User: What does this starting minibinder look like, and how does it sit on its target, a DUF4260 domain-containing protein from Streptomycetaceae?

Target: MPEYSATRTAPRPDPVDRLLDEAFPPAPAPDRLPWDSWTWRHPVGRVLSAGLGLGALALGAALGGLTTWTYWVALLAPDTALFYDLANAGPEMGQLSPKAARLYNLLHHPALPAAVITLGVTTFGQPLVVGGLAWLAHVALDRSFGYGKRLPDGRRC

Starting design: SMSEKEITEFMLLVIAIRLLATILQESESYEEEIERLKRLKEILEEMRSEERFSKKFKKFLSIIITIIEIAIKIAEEKLKAQ

Here is the predicted structure of the unmutated complex.
Amino acid sequence: MPEYSATRTAPRPDPVDRLLDEAFPPAPAPDRLPWDSWTWRHPVGRVLSAGLGLGALALGAALGGLTTWTYWVALLAPDTALFYDLANAGPEMGQLSPKAARLYNLLHHPALPAAVITLGVTTFGQPLVVGGLAWLAHVALDRSFGYGKRLPDGRRC
Amino acid sequence: SMSEKEITEFMLLVIAIRLLATILQESESYEEEIERLKRLKEILEEMRSEERFSKKFKKFLSIIITIIEIAIKIAEEKLKAQ
Repeated sequence: MPEYSATRTAPRPDPVDRLLDEAFPPAPAPDRLPWDSWTWRHPVGRVLSAGLGLGALALGAALGGLTTWTYWVALLAPDTALFYDLANAGPEMGQLSPKAARLYNLLHHPALPAAVITLGVTTFGQPLVVGGLAWLAHVALDRSFGYGKRLPDGRRC
Repeated sequence: SMSEKEITEFMLLVIAIRLLATILQESESYEEEIERLKRLKEILEEMRSEERFSKKFKKFLSIIITIIEIAIKIAEEKLKAQ
């Protein structure tokens, strides 16, 4: 049995240091980064995100998106999450409230525009196709600028 | 389908929303955030006063201006608490 793990403790720090640690605990470490964080944190990921975003924007335009209101609404609507619950914004500059962070992550999740594009292609036609493409472009272009998912407490990561 | 005027007005709304989002996410101090929010508010108020823009567009500008006013108030409260 590992007798040395249970009975081997670091020397007790000076009681002043212990008092200070109790009075001023270190901030908790953030949660693990999302698995897809490289797409907005890593230069290769940002370039690929830019390509996807510009491609989706251009394809949506080629399919008549510039004259289709769903295209324009989809470009701007995901950012409305940034204005939600402003009074409860967190203590750091630019930190969202936890509720706003959940809404932000939902509206910036690439699966949703992908589903809308699929429904447009298979069933509901051009307004959903171009709207979904513009939504995907928004999400991807955000990542190219370094904006990805928010942590549960609303901080950027 | 959208007219050329409607396309232009939606494009301006996209630019305004993106700029507002950038100010809220990228400002390095509450002083900077407040200054940039006030400048954006002034620009949008001037646009709202011009006859060339549709009533519907001016309604959207008013909503954005209200959001900016709330954001300024919150930033001023946070600055005072420092």

Expert: It is an 82-residue helical design. Every structure and effect here comes from comparing computed models, not from measurement.

The binder's Met2 and Ile7 lie against the target loop around Thr67. Along its first helix, Phe10, Met11 and Val14 cover target Trp72, while Ile17, Leu20 and Leu24 gather around target Phe83. Binder Arg18 forms salt bridges with target Asp79 and Asp142, and binder Gln25 and Glu26 engage the target's Tyr147 and Arg156 region. The second helix reaches target Met93, and the third runs from target Phe83 to Gly90. This design is the reference until a variant improves on it.

User: What does I7W/S29L do?

Expert: Predicted binding is much weaker. Binder Ile7 rests against target Leu66 and Thr67, while binder Ser29 only grazes target Met93. Both replacements are larger and may crowd their surroundings, but the variant cannot be placed reliably on the target, and neither mutation can be singled out.

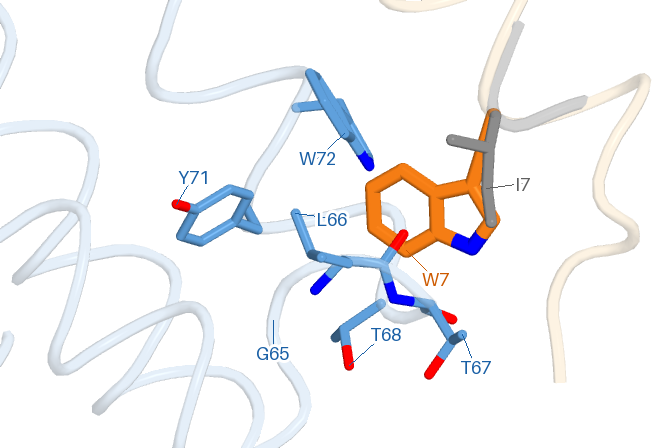
I7W overlaid on the reference pose near target Leu66, Thr67 and Trp72, with the old side chain gray, the new one orange and target residues blue. In every panel, a dashed line is a polar contact in that particular model; some don't hold up in repeat predictions, and the text doesn't count them.

User: How about M2L/Q25F?

Expert: This pair is predicted to diminish binding sharply, leaving no dependable docking arrangement. Binder Met2 nestles among target Thr67, Thr68, Trp69 and Trp72. Binder Gln25 hydrogen-bonds to target Arg150 and the Arg156 backbone. Phenylalanine cannot make those side-chain bonds, though branched leucine might also fit poorly at position 2.

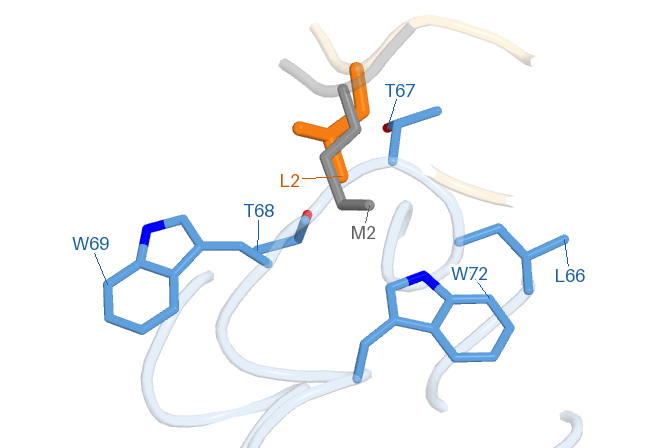
M2L overlaid on the reference pose beside target Thr67, Trp69 and Trp72.

User: And S27L alone?

Expert: It makes predicted binding far weaker. Binder Ser27 sits in the loop after the first helix and just brushes target Met93, so its contacts do not explain why the pose becomes uncertain. Perhaps the turn needs a small, polar residue.

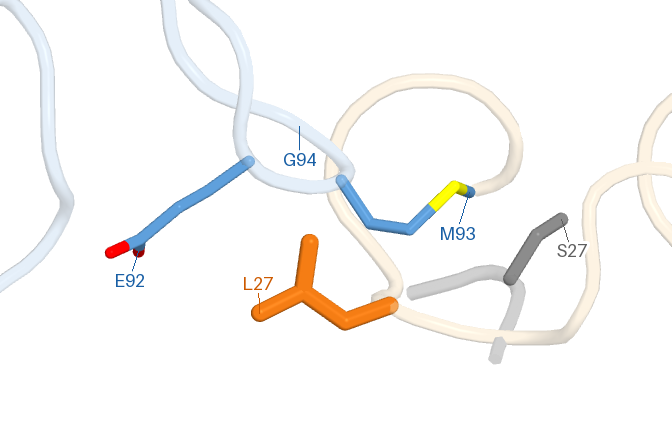
S27L overlaid on the reference pose near target Glu92, Met93 and Gly94.

User: What happens with L20I/K78L?

Expert: Predicted binding is much weaker, with no trustworthy placement. Binder Leu20 leans on target Phe83, and binder Lys78 hydrogen-bonds to the backbone of target Ala89 and Gly90. Leucine lacks lysine's amino group, and isoleucine branches closer to the backbone than leucine does, so either mutation could matter.

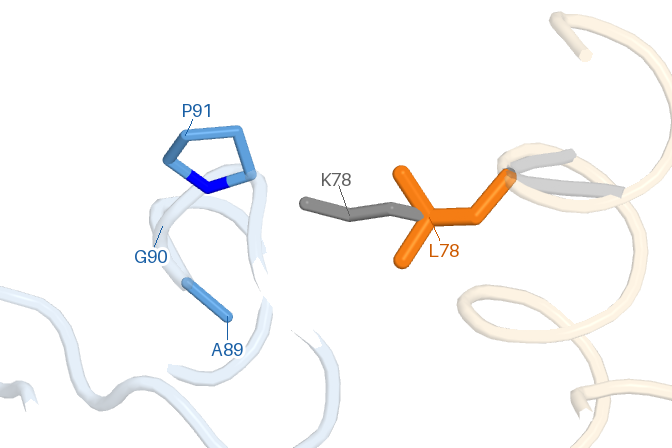
K78L overlaid on the reference pose beside target Ala89, Gly90 and Pro91.

User: What about M2D/I70T?

Expert: Together they are predicted to diminish binding greatly, and the binder has no clear position. Aspartate puts a charge where binder Met2 meets target Trp69 and Trp72. Threonine makes binder position 70, at the edge of target Leu86, more polar. Lost hydrophobic packing is plausible at either site.

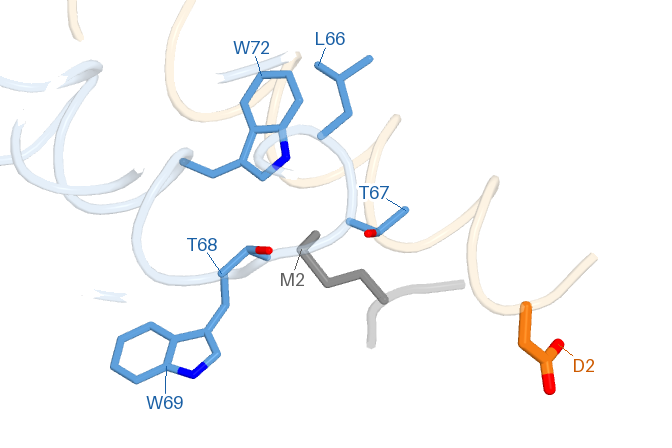
M2D overlaid on the reference pose near target Thr67, Trp69 and Trp72.

User: How does S1T/F10D fare?

Expert: Predicted binding is far weaker, and the docking is unresolved. Binder Ser1 hardly reaches target Thr67, whereas binder Phe10 lies against target Trp72. Swapping that nonpolar ring for a short, charged aspartate seems the likelier cause, although this pair does not isolate it.

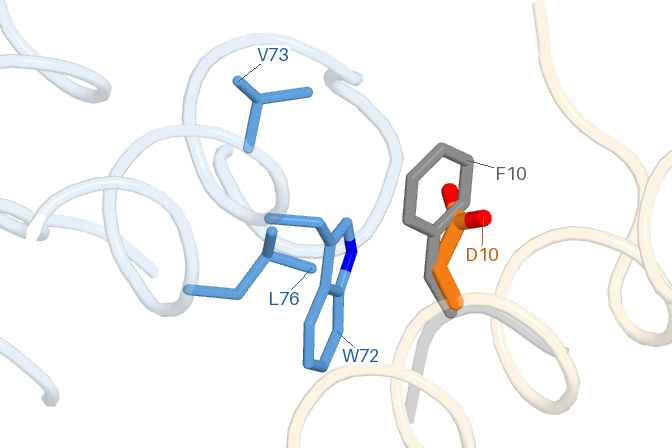
F10D overlaid on the reference pose beside target Trp72, Val73 and Leu76.

User: What comes of Q25V/E28V?

Expert: The combination is predicted to diminish binding severely, with no settled pose. Valine cannot reproduce the hydrogen bonds of binder Gln25 and has less reach toward target Leu82 and Tyr147. Binder Glu28 only skims target Metg93's side of the site, but valine there could disturb the binder's loop.

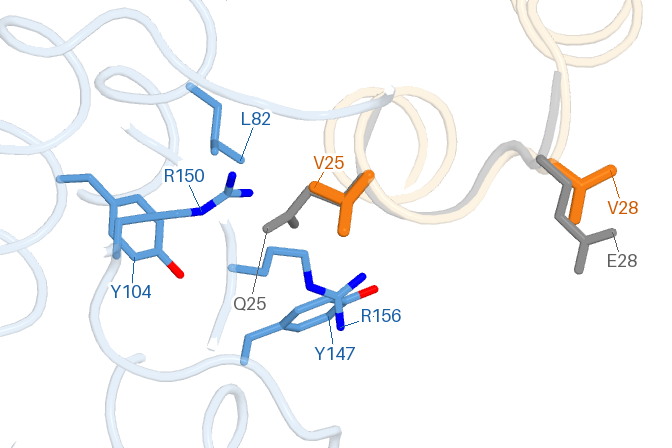
Q25V/E28V overlaid on the reference pose near target Leu82, Tyr147, Arg150 and Arg156.

User: What does F10E do by itself?

Expert: Predicted binding is again much weaker, and no reliable complex emerges. Here a single mutation is responsible, replacing the binder ring that covers target Trp72. Shielding a carboxylate from water is costly, so the results with both glutamate and aspartate suggest that this patch wants a nonpolar partner.

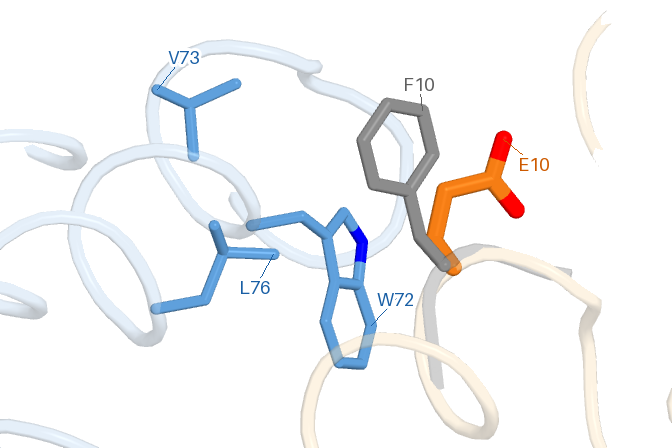
F10E overlaid on the reference pose beside target Trp72, Val73 and Leu76.

User: And I67Y, in the third helix?

Expert: It is predicted to diminish binding strongly. Binder Ile67 helps the first helix enclose target Phe83, and with tyrosine the pose becomes doubtful. A bulky ring carrying a hydroxyl may not fit a space already shared by several aliphatic side chains.

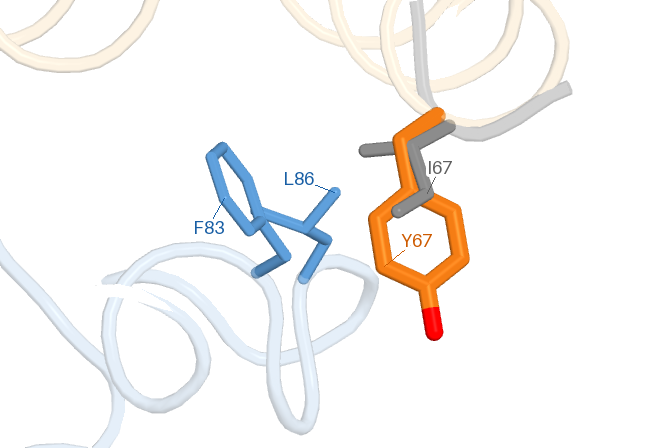
I67Y with target Phe83 and Leu86.

User: What about M11A/I17V?

Expert: Predicted binding is stronger. Binder Ala11 still touches target Trp72, as methionine does. Binder Val17 keeps isoleucine's contact with target Phe83 and also meets Leu76. Smaller side chains may let the helix settle more comfortably, though the credit cannot be divided. This variant becomes the reference, carrying both mutations forward.

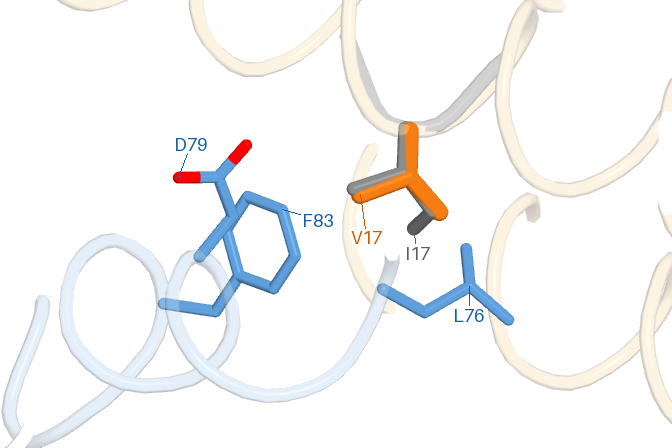
I17V with target Leu76, Asp79 and Phe83.

User: From there, what does L13I/V17I do?

Expert: It is predicted to diminish binding heavily, leaving the placement uncertain. Binder Leu13 has only a glancing contact with target Leu76, while binder Val17 sits against Leu76 and Phe83. The starting design docks with Ile17, so restoring it is not an obvious explanation. Ile13 may suit the helix poorly, alone or in this combination.

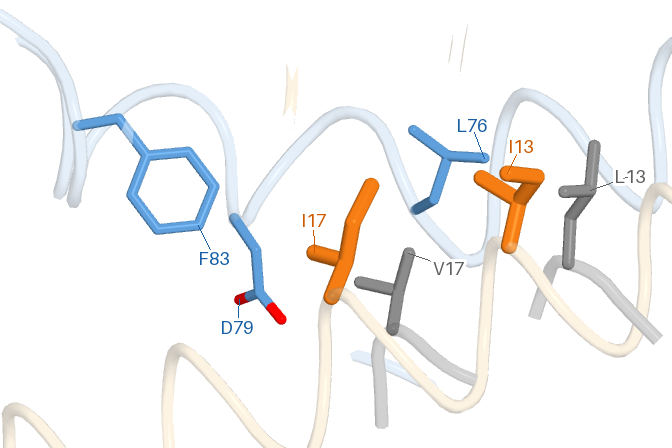
L13I/V17I with target Leu76, Asp79 and Phe83.

User: How does Q25F behave alone on this reference?

Expert: Predicted binding is far weaker, with no credible pose. Binder Gln25 lies against target Leu82 and Tyr147 while bonding to Arg150 and the Arg156 backbone. This variant isolates the position, and suggests that a hydrophobic ring cannot stand in for glutamine's slim shape and polar tip.

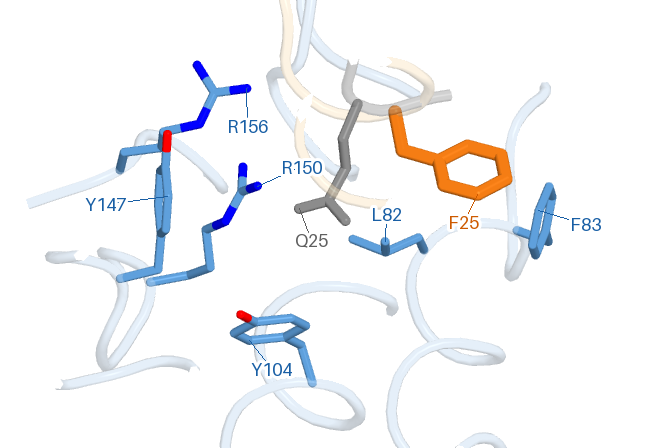
Q25F with target Leu82, Tyr147, Arg150 and Arg156.

User: And A21M/Q25W?

Expert: That pair is predicted to diminish binding drastically, and the binder finds no definite position. Tryptophan removes the amide of binder Gln25 and adds considerable bulk. Binder Ala21 lightly touches target Asp79 and Leu82, where methionine may lack room. Either could contribute.

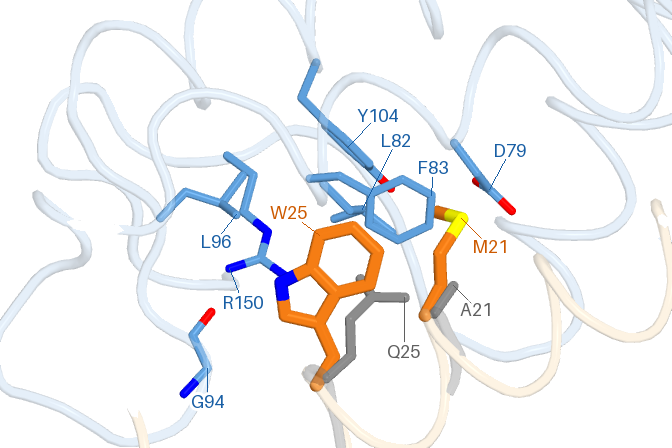
A21M/Q25W overlaid on the reference pose near target Asp79, Leu82, Tyr104 and Arg150.

User: What happens with L13Q/A21Q?

Expert: Predicted binding is much weaker, without a dependable pose. Binder Leu13 is on the fringe of target Leu76, and binder Ala21 on the fringe of target Asp79 and Leu82. Such light contacts explain little. Glutamine might weaken hydrophobic packing at 13 or take up too much space at 21.

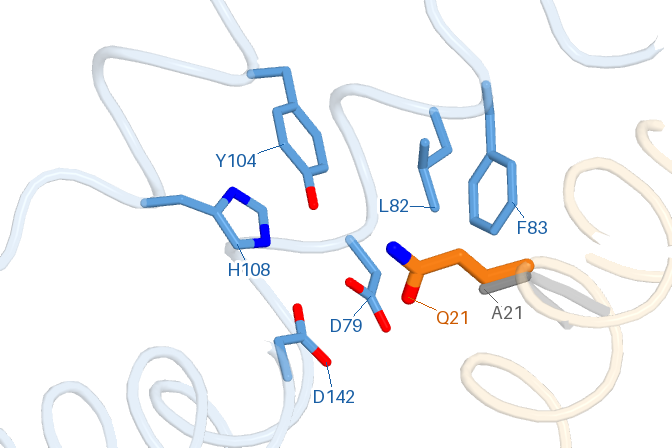
A21Q overlaid on the reference pose near target Asp79, Leu82, Phe83 and Asp142.

User: What about V14A?

Expert: It is predicted to diminish binding. The binder still docks, and Ala14 touches target Leu76 just as Val14 does in the reference. With the partner unchanged, the likely explanation is that alanine fills the space against that leucine less completely.

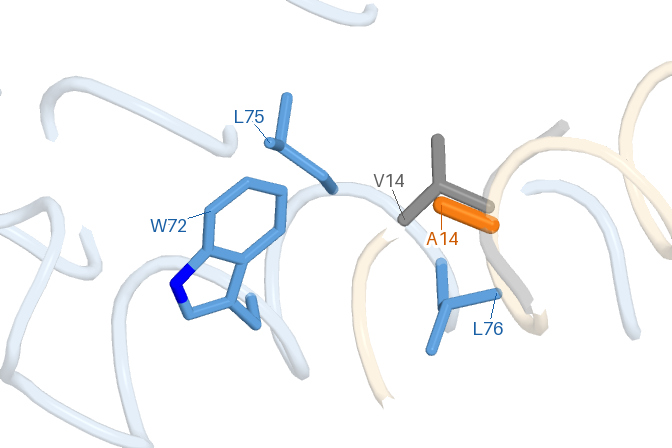
V14A with target Trp72, Leu75 and Leu76.

User: How does I7L/A21I turn out?

Expert: Predicted binding is far weaker, and the arrangement cannot be pinned down. Leucine reshapes binder Ile7's surface against target Leu66 and Thr67, while isoleucine enlarges binder Ala21 beside target Asp79 and Leu82. Crowding at 21 would fit the methionine and glutamine results too, but each comes with a second mutation.

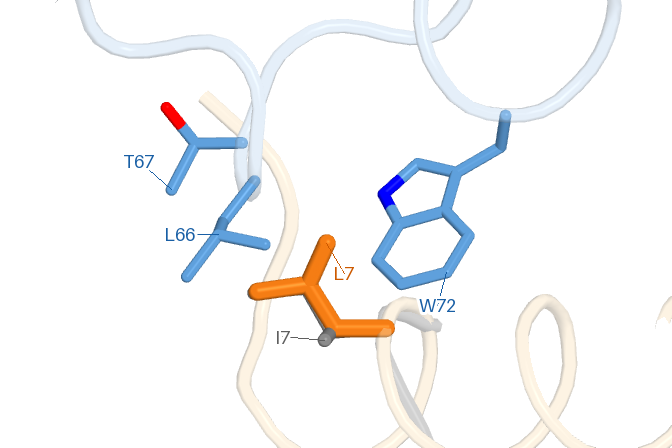
I7L overlaid on the reference pose beside target Leu66, Thr67 and Trp72.

User: And I74V?

Expert: This mutation is predicted to boost binding. Binder Ile74 contacts target Leu86 and Ala87. Valine keeps only Leu86, but binder Ile70 now rests against that leucine as well. Trimming the side chain may allow the third helix to sit more snugly. Val74 joins Ala11 and Val17 in the new reference.

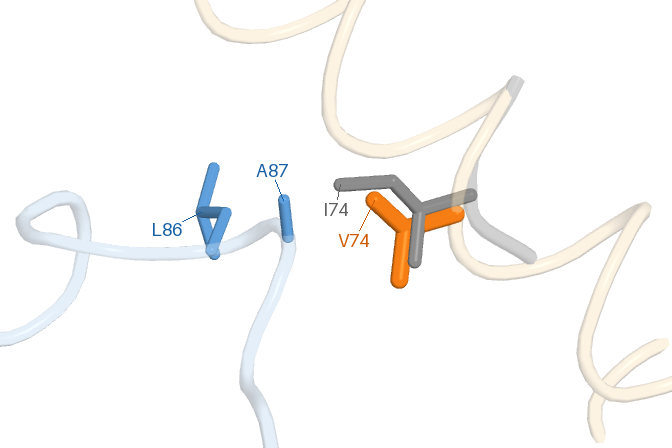
I74V with target Leu86 and Ala87.

User: What does V17A/L20V do to that reference?

Expert: Predicted binding is much weaker, with no convincing placement. Binder Val17 and Leu20 both lie against target Phe83. Shortening them together probably leaves the ring poorly covered, although their separate effects are unknown.

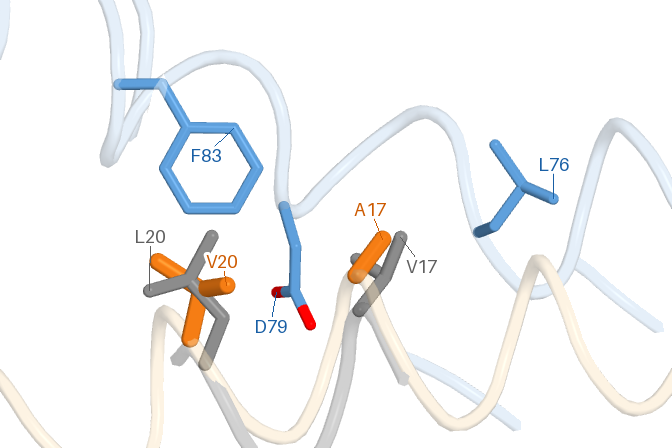
V17A/L20V overlaid on the reference pose near target Leu76, Asp79 and Phe83.

User: What about F10M/Y30R?

Expert: The pair is predicted to boost binding. Binder Met10 retains phenylalanine's contact with target Trp72 and, unlike the acidic replacements, stays nonpolar. Binder Arg30 keeps tyrosine's contact with target Met93 and adds a hydrogen bond to the backbone of target Pro91. That bond may help, but neither mutation is isolated. Both carry into the reference.

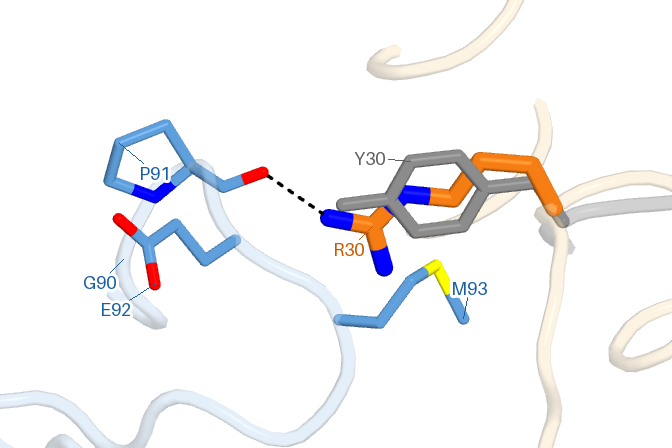
Y30R with target Gly90, Pro91, Glu92 and Met93.

User: Which design comes out best overall?

Expert: The one carrying F10M/M11A/I17V/Y30R/I74V. Its predicted binding is much stronger than the starting design's, and its modelled interface is confident.

Final design: SMSEKEITEMALLVIAVRLLATILQESESREEEIERLKRLKEILEEMRSEERFSKKFKKFLSIIITIIEIAIKVAEEKLKAQ

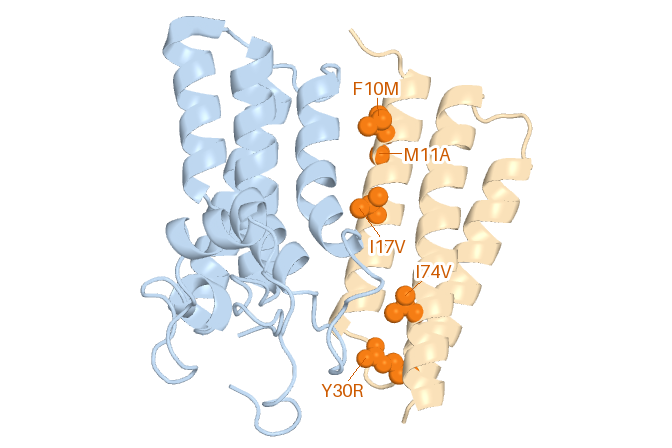
The final complex, with the target pale blue, the binder pale orange and side chains that differ from the start shown as orange spheres.

User: What does this target want from a binder?

Expert: The predictions favor closely fitted nonpolar side chains along the target's Trp72, Leu76, Phe83 and Leu86. Binder Met10, Ala11 and Val14 cover Trp72, with Val14 also meeting Leu76. Binder Val17, Leu20, Leu24 and Ile67 surround Phe83, and Ile70 meets Leu86, with valine preferred to isoleucine at nearby position 74. At the end of the site, binder Met2 and Ile7 hold the target's Thr67 loop.

Polar contacts complete the favored design. Binder Arg18 pairs with target Asp79 and Asp142, and binder Glu26 with target Arg156 and Tyr147, though neither position is varied. Binder Gln25 supplies an amide for target Arg150 and the Arg156 backbone, while the long, basic Arg30 and Lys78 reach the target backbone from Ala89 to Pro91.

The predictions argue against acidic residues at binder position 10, large hydrophobic replacements at 25, leucine at 27 and tyrosine at 67. Enlarging Ala21 also looks risky, on evidence from paired mutations only. Modest trimming can be favorable, but alanine at 14, or shortening 17 and 20 together, appears to leave too little side chain against the target.